# Changes to an antibody Fv against a type II antifreeze protein

The starting design was a 226-residue antibody Fv, modelled sitting mainly against the loops of a type II antifreeze protein from Agonidae. Every structure and outcome here reflects a prediction model's reading of the interface, with nothing measured in a lab.

Target: HHHHHHALVCPAGWTLHGQRCFYSEATAMTWDLAEANCVNKGGHLASIHSLEEQLYIKDIVAGIVWIGGSACKVAGAWSWTDGTPVDYRTWCPTKPNDILSDCCMQMTAAVDKCWDDLPCPASHASICAKAAI

Starting design: VH: QVQLKESGPGILQPSQTLSLTCSFSGFSLTTSSDKVSWIRQPSGKGLEWLAHIYWDDNKYYNPSLKSRLKISKDTSNNQVFLKITSVDTADTATYYCVQTGRGYWGQGTSVTVSS VL: DIVLTQSPGSLAVSLGQRATISCRASESLSEYYGNFLHWYQQKPGQPPKLLIYRVSNRASGIPDRFSGSGSRTDFTLTINPVEADDVATYYCQQYDGLTQTFGAGTKLEIK

Co-folded model of the target and the binder:
Amino acid sequence: HHHHHHALVCPAGWTLHGQRCFYSEATAMTWDLAEANCVNKGGHLASIHSLEEQLYIKDIVAGIVWIGGSACKVAGAWSWTDGTPVDYRTWCPTKPNDILSDCCMQMTAAVDKCWDDLPCPASHASICAKAAI
Amino acid sequence: QVQLKESGPGILQPSQTLSLTCSFSGFSLTTSSDKVSWIRQPSGKGLEWLAHIYWDDNKYYNPSLKSRLKISKDTSNNQVFLKITSVDTADTATYYCVQTGRGYWGQGTSVTVSS
Amino acid sequence: DIVLTQSPGSLAVSLGQRATISCRASESLSEYYGNFLHWYQQKPGQPPKLLIYRVSNRASGIPDRFSGSGSRTDFTLTINPVEADDVATYYCQQYDGLTQTFGAGTKLEIK
């Protein structure tokens, strides 16, 4: 029935990568407010599933950004807020290890933007993701 | 192995500034490492958090004492410092340096403010 | 700010019996931030030692006779069975990522 391949598109302000749209939120907020902000925009804080995705996100954000990983429900059990499997990891050396204080995931300001756990009330920029249509 | 060691003046007079040094090994306050806290305990009494400092130089203070506290670090020498201004006898305590994210404590240093 | 109230202030328990120590928070601990309520053991002349983190997780090397439970405002440390080595003061601590608060402590003795 289709005469053309359906091109995936993103809303204004979002950028397409693979099957998803990404939005870099420069306004600093706590992790829970950042997730709520992404949900209000129709997505979640971004999950990351491959080196290719990691490199793409790294190129469109600056500084420390919240991403969708959480171990707040169960210590040591990381999950993505969008419900997707944790099938790729790029933790900074020795991380996560702050079991007494940190359960929210961020991309660091390091050159490779490896991941770290931080206190959820800290205020940072964030990156949202949702499925492209 | 993680080790933390506190040093301070031992005894000082009211109104002086208490200066404490934490020297640590087995970890660094580098990119995304950890944070170091100061916690004190008067003899026979409970624990009171004073301040902590992150590797990125973010600092947090006990609100009831904030006006008198200053925390700082020297990352290259693995040291964290705490100053408490205008001390009085209520500041007499053992002072602990703590690697908070993993729960490693120094042995503490005793400080007495003599009237 | 959150006040942690421990009870009892002191407790005497026979060897082999159960000790129960309560920690009550003046406000519900943040459901968004992982319930950072921890328990420490402190023996005389020593710094505190971590026993239980995040309500119910035993720290490395802590025997399973130490357990923690609770939610929202009410938290419990249980030692069962009590052994002679457990004579100490026990503290609860909350940590919300920005500030830290301790309970006043509970002294455990063997009767």

Binder residues carry H: or L: for the heavy or light chain, and target residues have no prefix. Numbering is sequential along each chain.

The Fv gathered around target residues N97 to C103. L:F36, L:H38, L:L50 and L:Y53 surrounded L100, while H:G101 made backbone hydrogen bonds with I99 and L100. Farther out, L:R54 bonded to the backbone of A71 and C72, and L:Y33 to D32. H:D34 lay near the like-charged D98. Each variant was made from the best design so far, called the parent, and compared with it.

Variant 1. S changed to F at position H:33 in CDR-H1, and L to G at L:98 in CDR-L3. The serine had grazed K95 and D98, and the leucine had rested on P121. The pair was predicted to diminish binding. The phenylalanine met K95, but the P121 contact and the H:K35 hydrogen bond to S101 disappeared, losses that may have outweighed the gain.

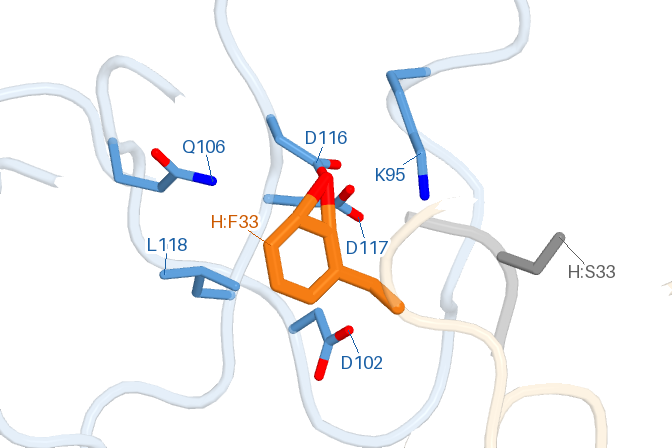
S to F at H:33 near K95, D116 and D117, with the old binder laid onto the new pose (old side chain gray, new orange, target blue). Here and below, any dashes link polar atoms that lie close in one sampled model; the text counts only contacts that most of the models share.

Variant 2. In CDR-H3, G changed to N at H:101 and R to Q at H:102. The glycine had offered only backbone bonds, and the arginine had lain against N97. By the model, this variant was more likely to bind, and it became the parent. The asparagine kept the I99 bond and added one to D98, while the glutamine stayed on N97. H:S33 gained a bond to K95, and the like-charge pairing of H:D34 with D98 vanished. Better polar matching probably helped, though neither change was tested alone.

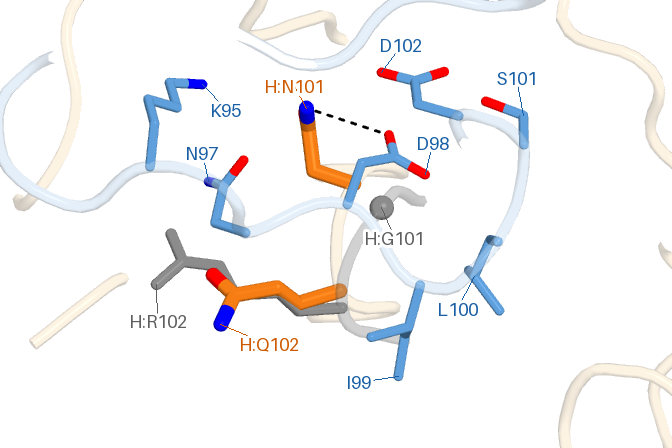
G to N at H:101 and R to Q at H:102, with N97, D98 and I99.

Variant 3. S changed to K at H:33, and G to L at L:34 in CDR-L1. The serine had hydrogen-bonded to K95, D116 and the D117 backbone; the glycine had brushed C72 and C103. Predicted binding fell sharply. The lysine lay against C92 and K95 without bonding to either aspartate, and the leucine met K73. H:D34 lost its salt bridge to K95, perhaps disturbed by the long, positive newcomer.

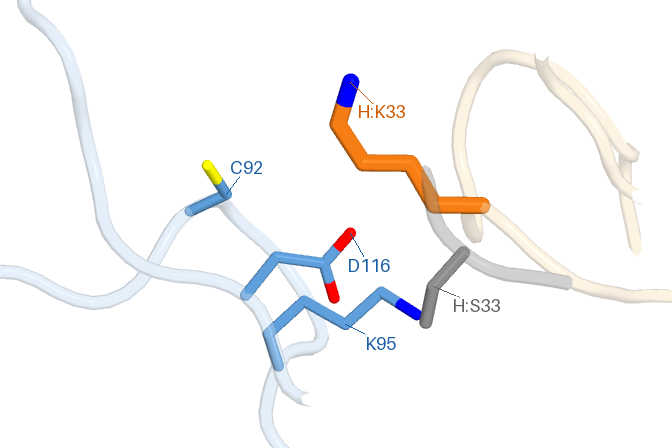
S to K at H:33 near C92, K95 and D116, with the old binder overlaid on the new pose.

Variant 4. Y changed to S at H:54 in CDR-H2, and N to S at H:101. These residues had packed against P119 and bonded to D98, respectively. The model found binding about as likely as before, and the parent stayed. H:S101 preserved the D98 bond, suggesting that another small polar residue could serve there. H:S54 made no steady contact, but H:K35 reached P119, possibly compensating.

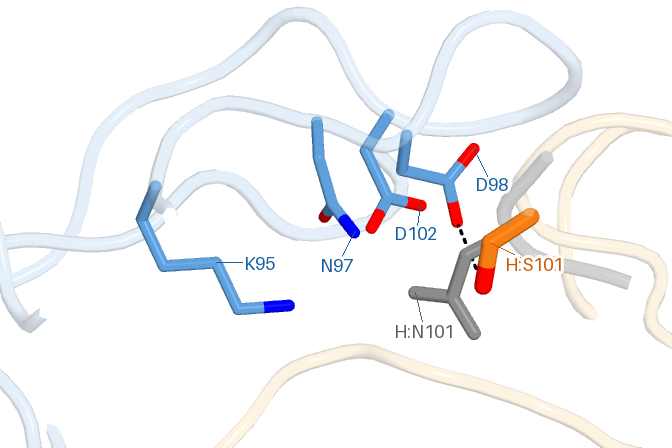
N to S at H:101, beside N97 and D98.

Variant 5. F changed to T at L:36 in CDR-L1, and R to H at L:54 in CDR-L2. The phenylalanine had covered L100 through C103; the arginine had bonded to A71 and C72 and touched A75. The result was much less likely to bind, by the model. Threonine only skimmed L100 and S101, and histidine bonded to the I99 and L100 backbone instead. Both replacements seemed too short for the original contacts.

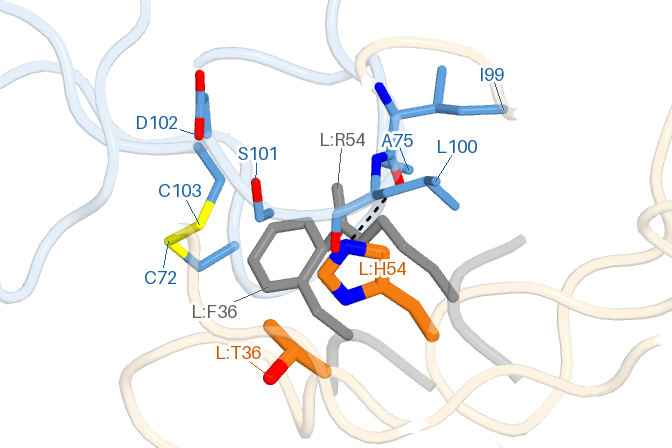
F to T at L:36 and R to H at L:54, with C72, A75 and I99 through C103.

Variant 6. Y changed to L at H:54 and R to S at L:54, replacing the residues that had met P119 and the A71–C72 backbone. This was predicted to diminish binding greatly. The leucine found no lasting partner, and the serine scarcely reached I99. Since variant 4 had tolerated losing the tyrosine, the missing arginine was the likelier cause, though this was not isolated.

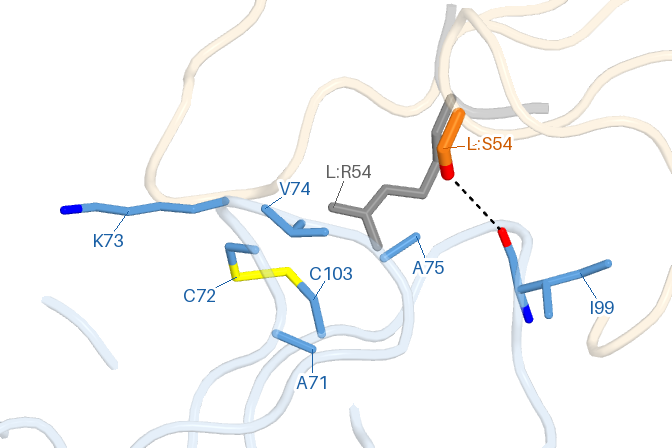
R to S at L:54, with A71, C72, A75 and I99.

Variant 7. N changed back to G at H:101, and G to A at H:103. The asparagine had bonded to D98, while H:G103 had hardly touched L100. The model rated this variant less likely to bind. The I99 backbone bond survived, but the D98 bond did not. That loss offered a plausible reason, although the added methyl group might also have strained CDR-H3.

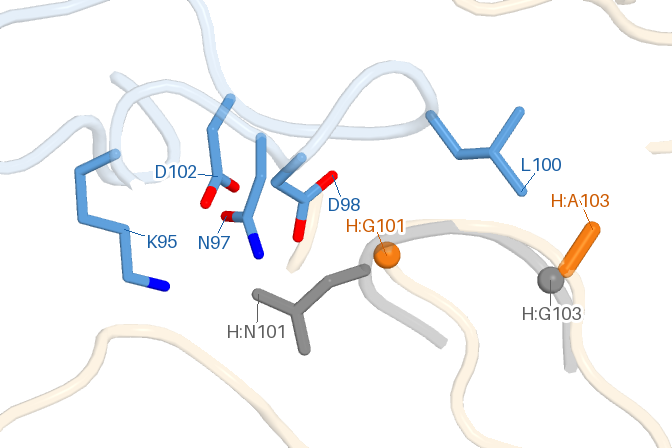
N to G at H:101 and G to A at H:103, near D98 and L100.

Variant 8. Y changed to H at L:32, and F to Y at L:36. The first had grazed C72, and the second had spanned L100 through C103. A large drop in predicted binding followed. The histidine remained peripheral, while the new tyrosine packed against S101 alone. Its hydroxyl may have had no room in the phenylalanine's place.

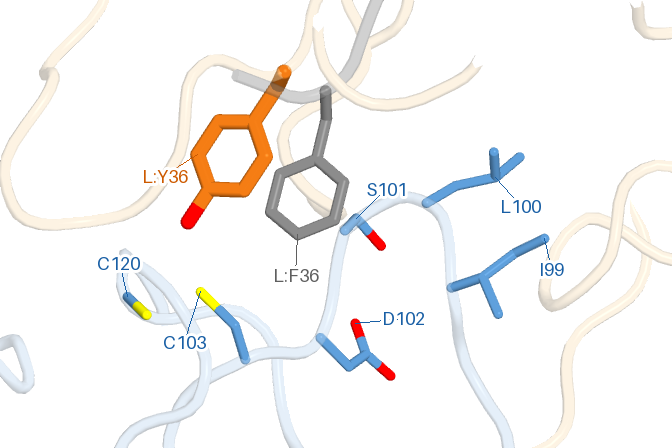
F to Y at L:36, with I99 through C103.

Variant 9. H changed to S at L:38 in CDR-L1, and Y to Q at L:95 in CDR-L3. The histidine had pressed against L100 and bonded to its backbone; the tyrosine had touched L100 and S101. Binding became less likely, by the model. Glutamine retained both contacts, but serine barely reached L100, and H:K35 lost a salt bridge to D102. A looser hold on this loop was the probable cost.

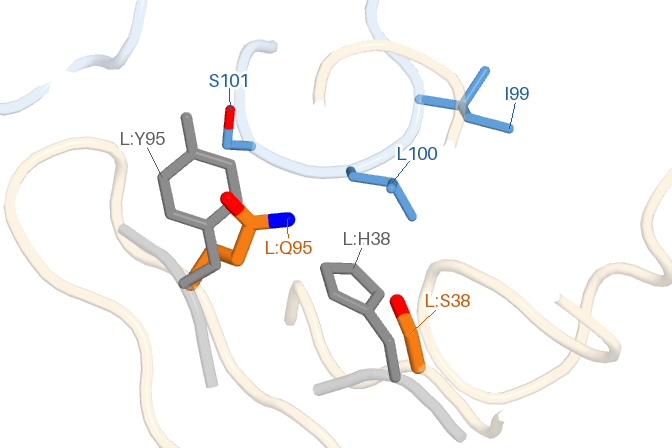
H to S at L:38 and Y to Q at L:95, around I99, L100 and S101.

Variant 10. N changed to V at H:101 and L to W at L:98, where the parent had bonded to D98 and rested on P121. Together they were predicted to diminish binding. Tryptophan still met P121. Valine lay against N97 and D98, but its side chain could not form hydrogen bonds, which probably suited this polar patch poorly.

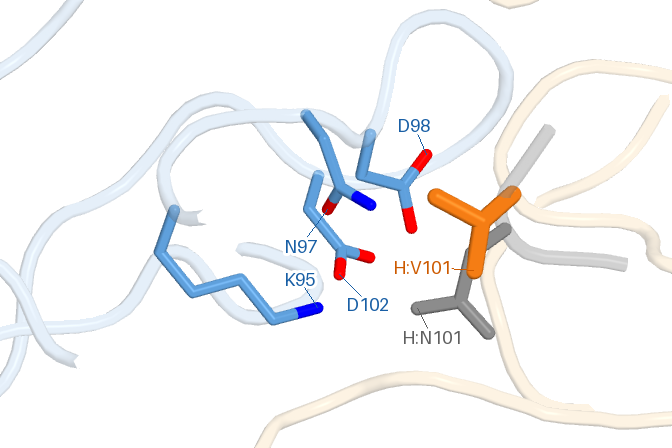
N to V at H:101, beside N97 and D98.

Variant 11. In CDR-L3, D changed to N at L:96 and T to K at L:99. The aspartate had lightly touched S101, P119 and P121, and the threonine had had no steady partner. The changes were predicted to boost binding, and both were carried forward in the new parent. The contacts stayed the same and did not explain the gain. A more positive binder might have suited this aspartate-rich site.

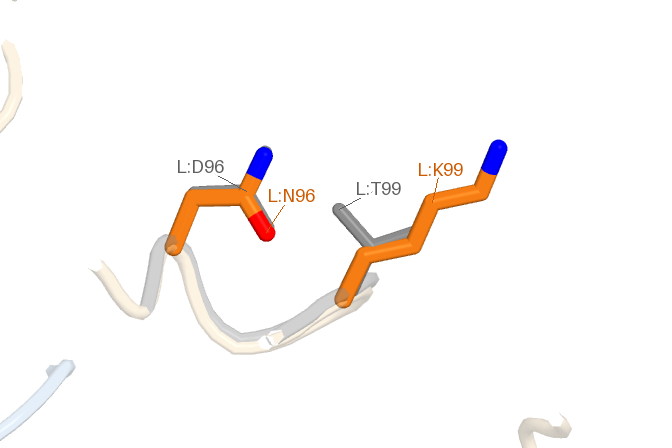
D to N at L:96 and T to K at L:99, with no target residue close enough to draw.

Variant 12. S changed to F at H:33, and H to W at L:38. The serine had bonded to K95, D116 and D117, and the histidine to the L100 backbone. The model judged binding far less likely. It could not place the binder reliably, so no new contacts could be assigned. Large rings may have crowded either hydrogen-bonding site.

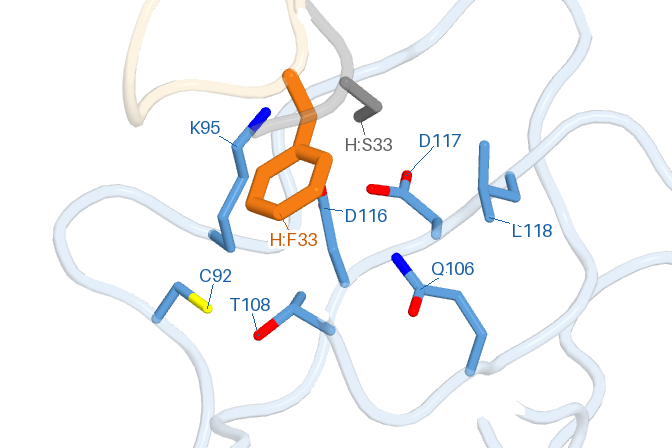
S to F at H:33, with K95, D116 and D117.

Variant 13. S changed to T at H:33, and G to R at L:34. The serine had held the same polar network, and the glycine had skimmed C72 and C103. Predicted binding declined. Threonine kept most of the bonds and added packing on D116 and L118, while arginine formed a salt bridge with D32 and met C72 and C120. However, L:Y33 lost C120 and P121, and L:F36 lost L100, suggesting that new contacts displaced useful ones.

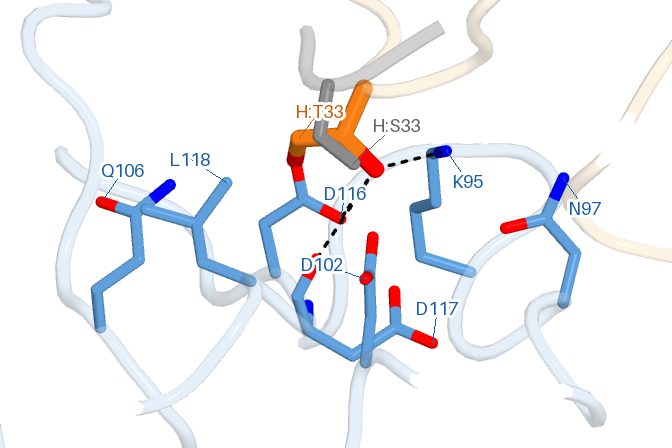
S to T at H:33, with K95, D116, D117 and L118.

Variant 14. S changed to I at H:33, and G to A at H:103. The serine had linked K95, D116 and D117; the glycine had brushed L100. This variant was less likely to bind, according to the model. Alanine added no contact, and isoleucine touched K95 and D116 without hydrogen bonds, probably a poor trade beside charged residues.

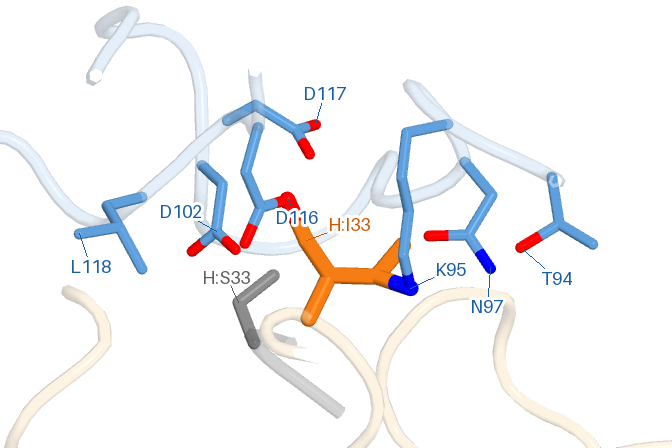
S to I at H:33, near K95, D116 and D117.

Variant 15. H changed to I at L:38, and R to D at L:54. Both had bonded to target backbone, the histidine at L100 and the arginine at A71 and C72. The modelled chance of binding dropped steeply, and no dependable pose emerged. Neither new side chain could donate a hydrogen bond, a possible reason that contacts could not confirm.

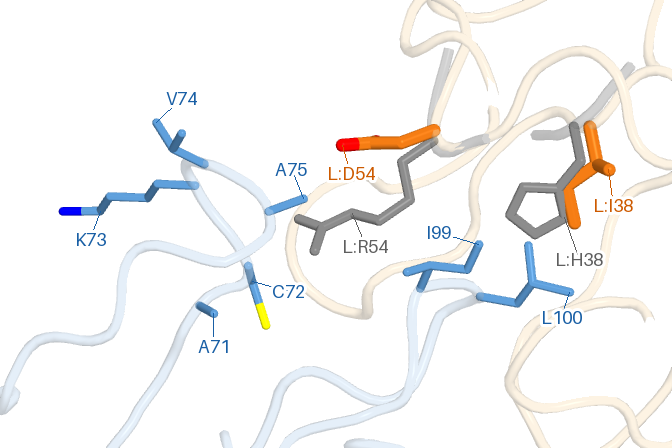
H to I at L:38 and R to D at L:54, with A71, C72 and L100.

Variant 16. Y changed to F at framework position L:53, and R to H at L:54. The tyrosine had leaned on I99, and the arginine had reached A71, C72 and A75. The model predicted diminished binding. Phenylalanine kept I99 and added A75, while histidine again bonded to I99 and L100. Losing the A71 and C72 bonds, along with L:F36 packing on L100 and D102, may have been responsible.

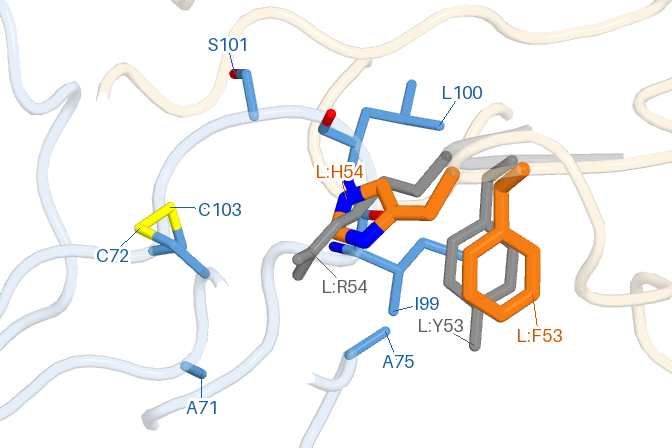
Y to F at L:53 and R to H at L:54, with C72, A75, I99 and L100.

The best design was variant 11, carrying H:N101, H:Q102, L:N96 and L:K99. By the model, it was far more likely to bind than the start, and its interface was predicted with confidence.

Final design: VH: QVQLKESGPGILQPSQTLSLTCSFSGFSLTTSSDKVSWIRQPSGKGLEWLAHIYWDDNKYYNPSLKSRLKISKDTSNNQVFLKITSVDTADTATYYCVQTNQGYWGQGTSVTVSS VL: DIVLTQSPGSLAVSLGQRATISCRASESLSEYYGNFLHWYQQKPGQPPKLLIYRVSNRASGIPDRFSGSGSRTDFTLTINPVEADDVATYYCQQYNGLKQTFGAGTKLEIK

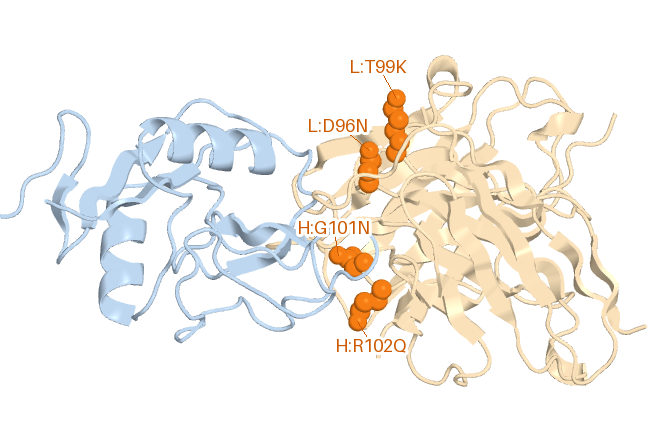
The final complex, with the target pale blue, the binder pale orange and side chains that differ from the start as orange spheres.

Because changes came in pairs, preferences at single positions remained inferences. Around L100, the predictions favored a plain aromatic ring at L:F36 and a hydrogen-bonding ring at L:H38, with the long L:R54 reaching the A71–C72 backbone. On the charged side, they favored small polar residues: serine at H:33 for K95, D116 and D117, and asparagine, or perhaps serine, at H:101 for D98. H:D34 and H:K35 supplied complementary charges, and a more positive CDR-L3 was preferred. The predictions went against variants with bulk at H:33 or L:34, nonpolar residues at H:101, shorter side chains at L:54, or disturbed packing around L100.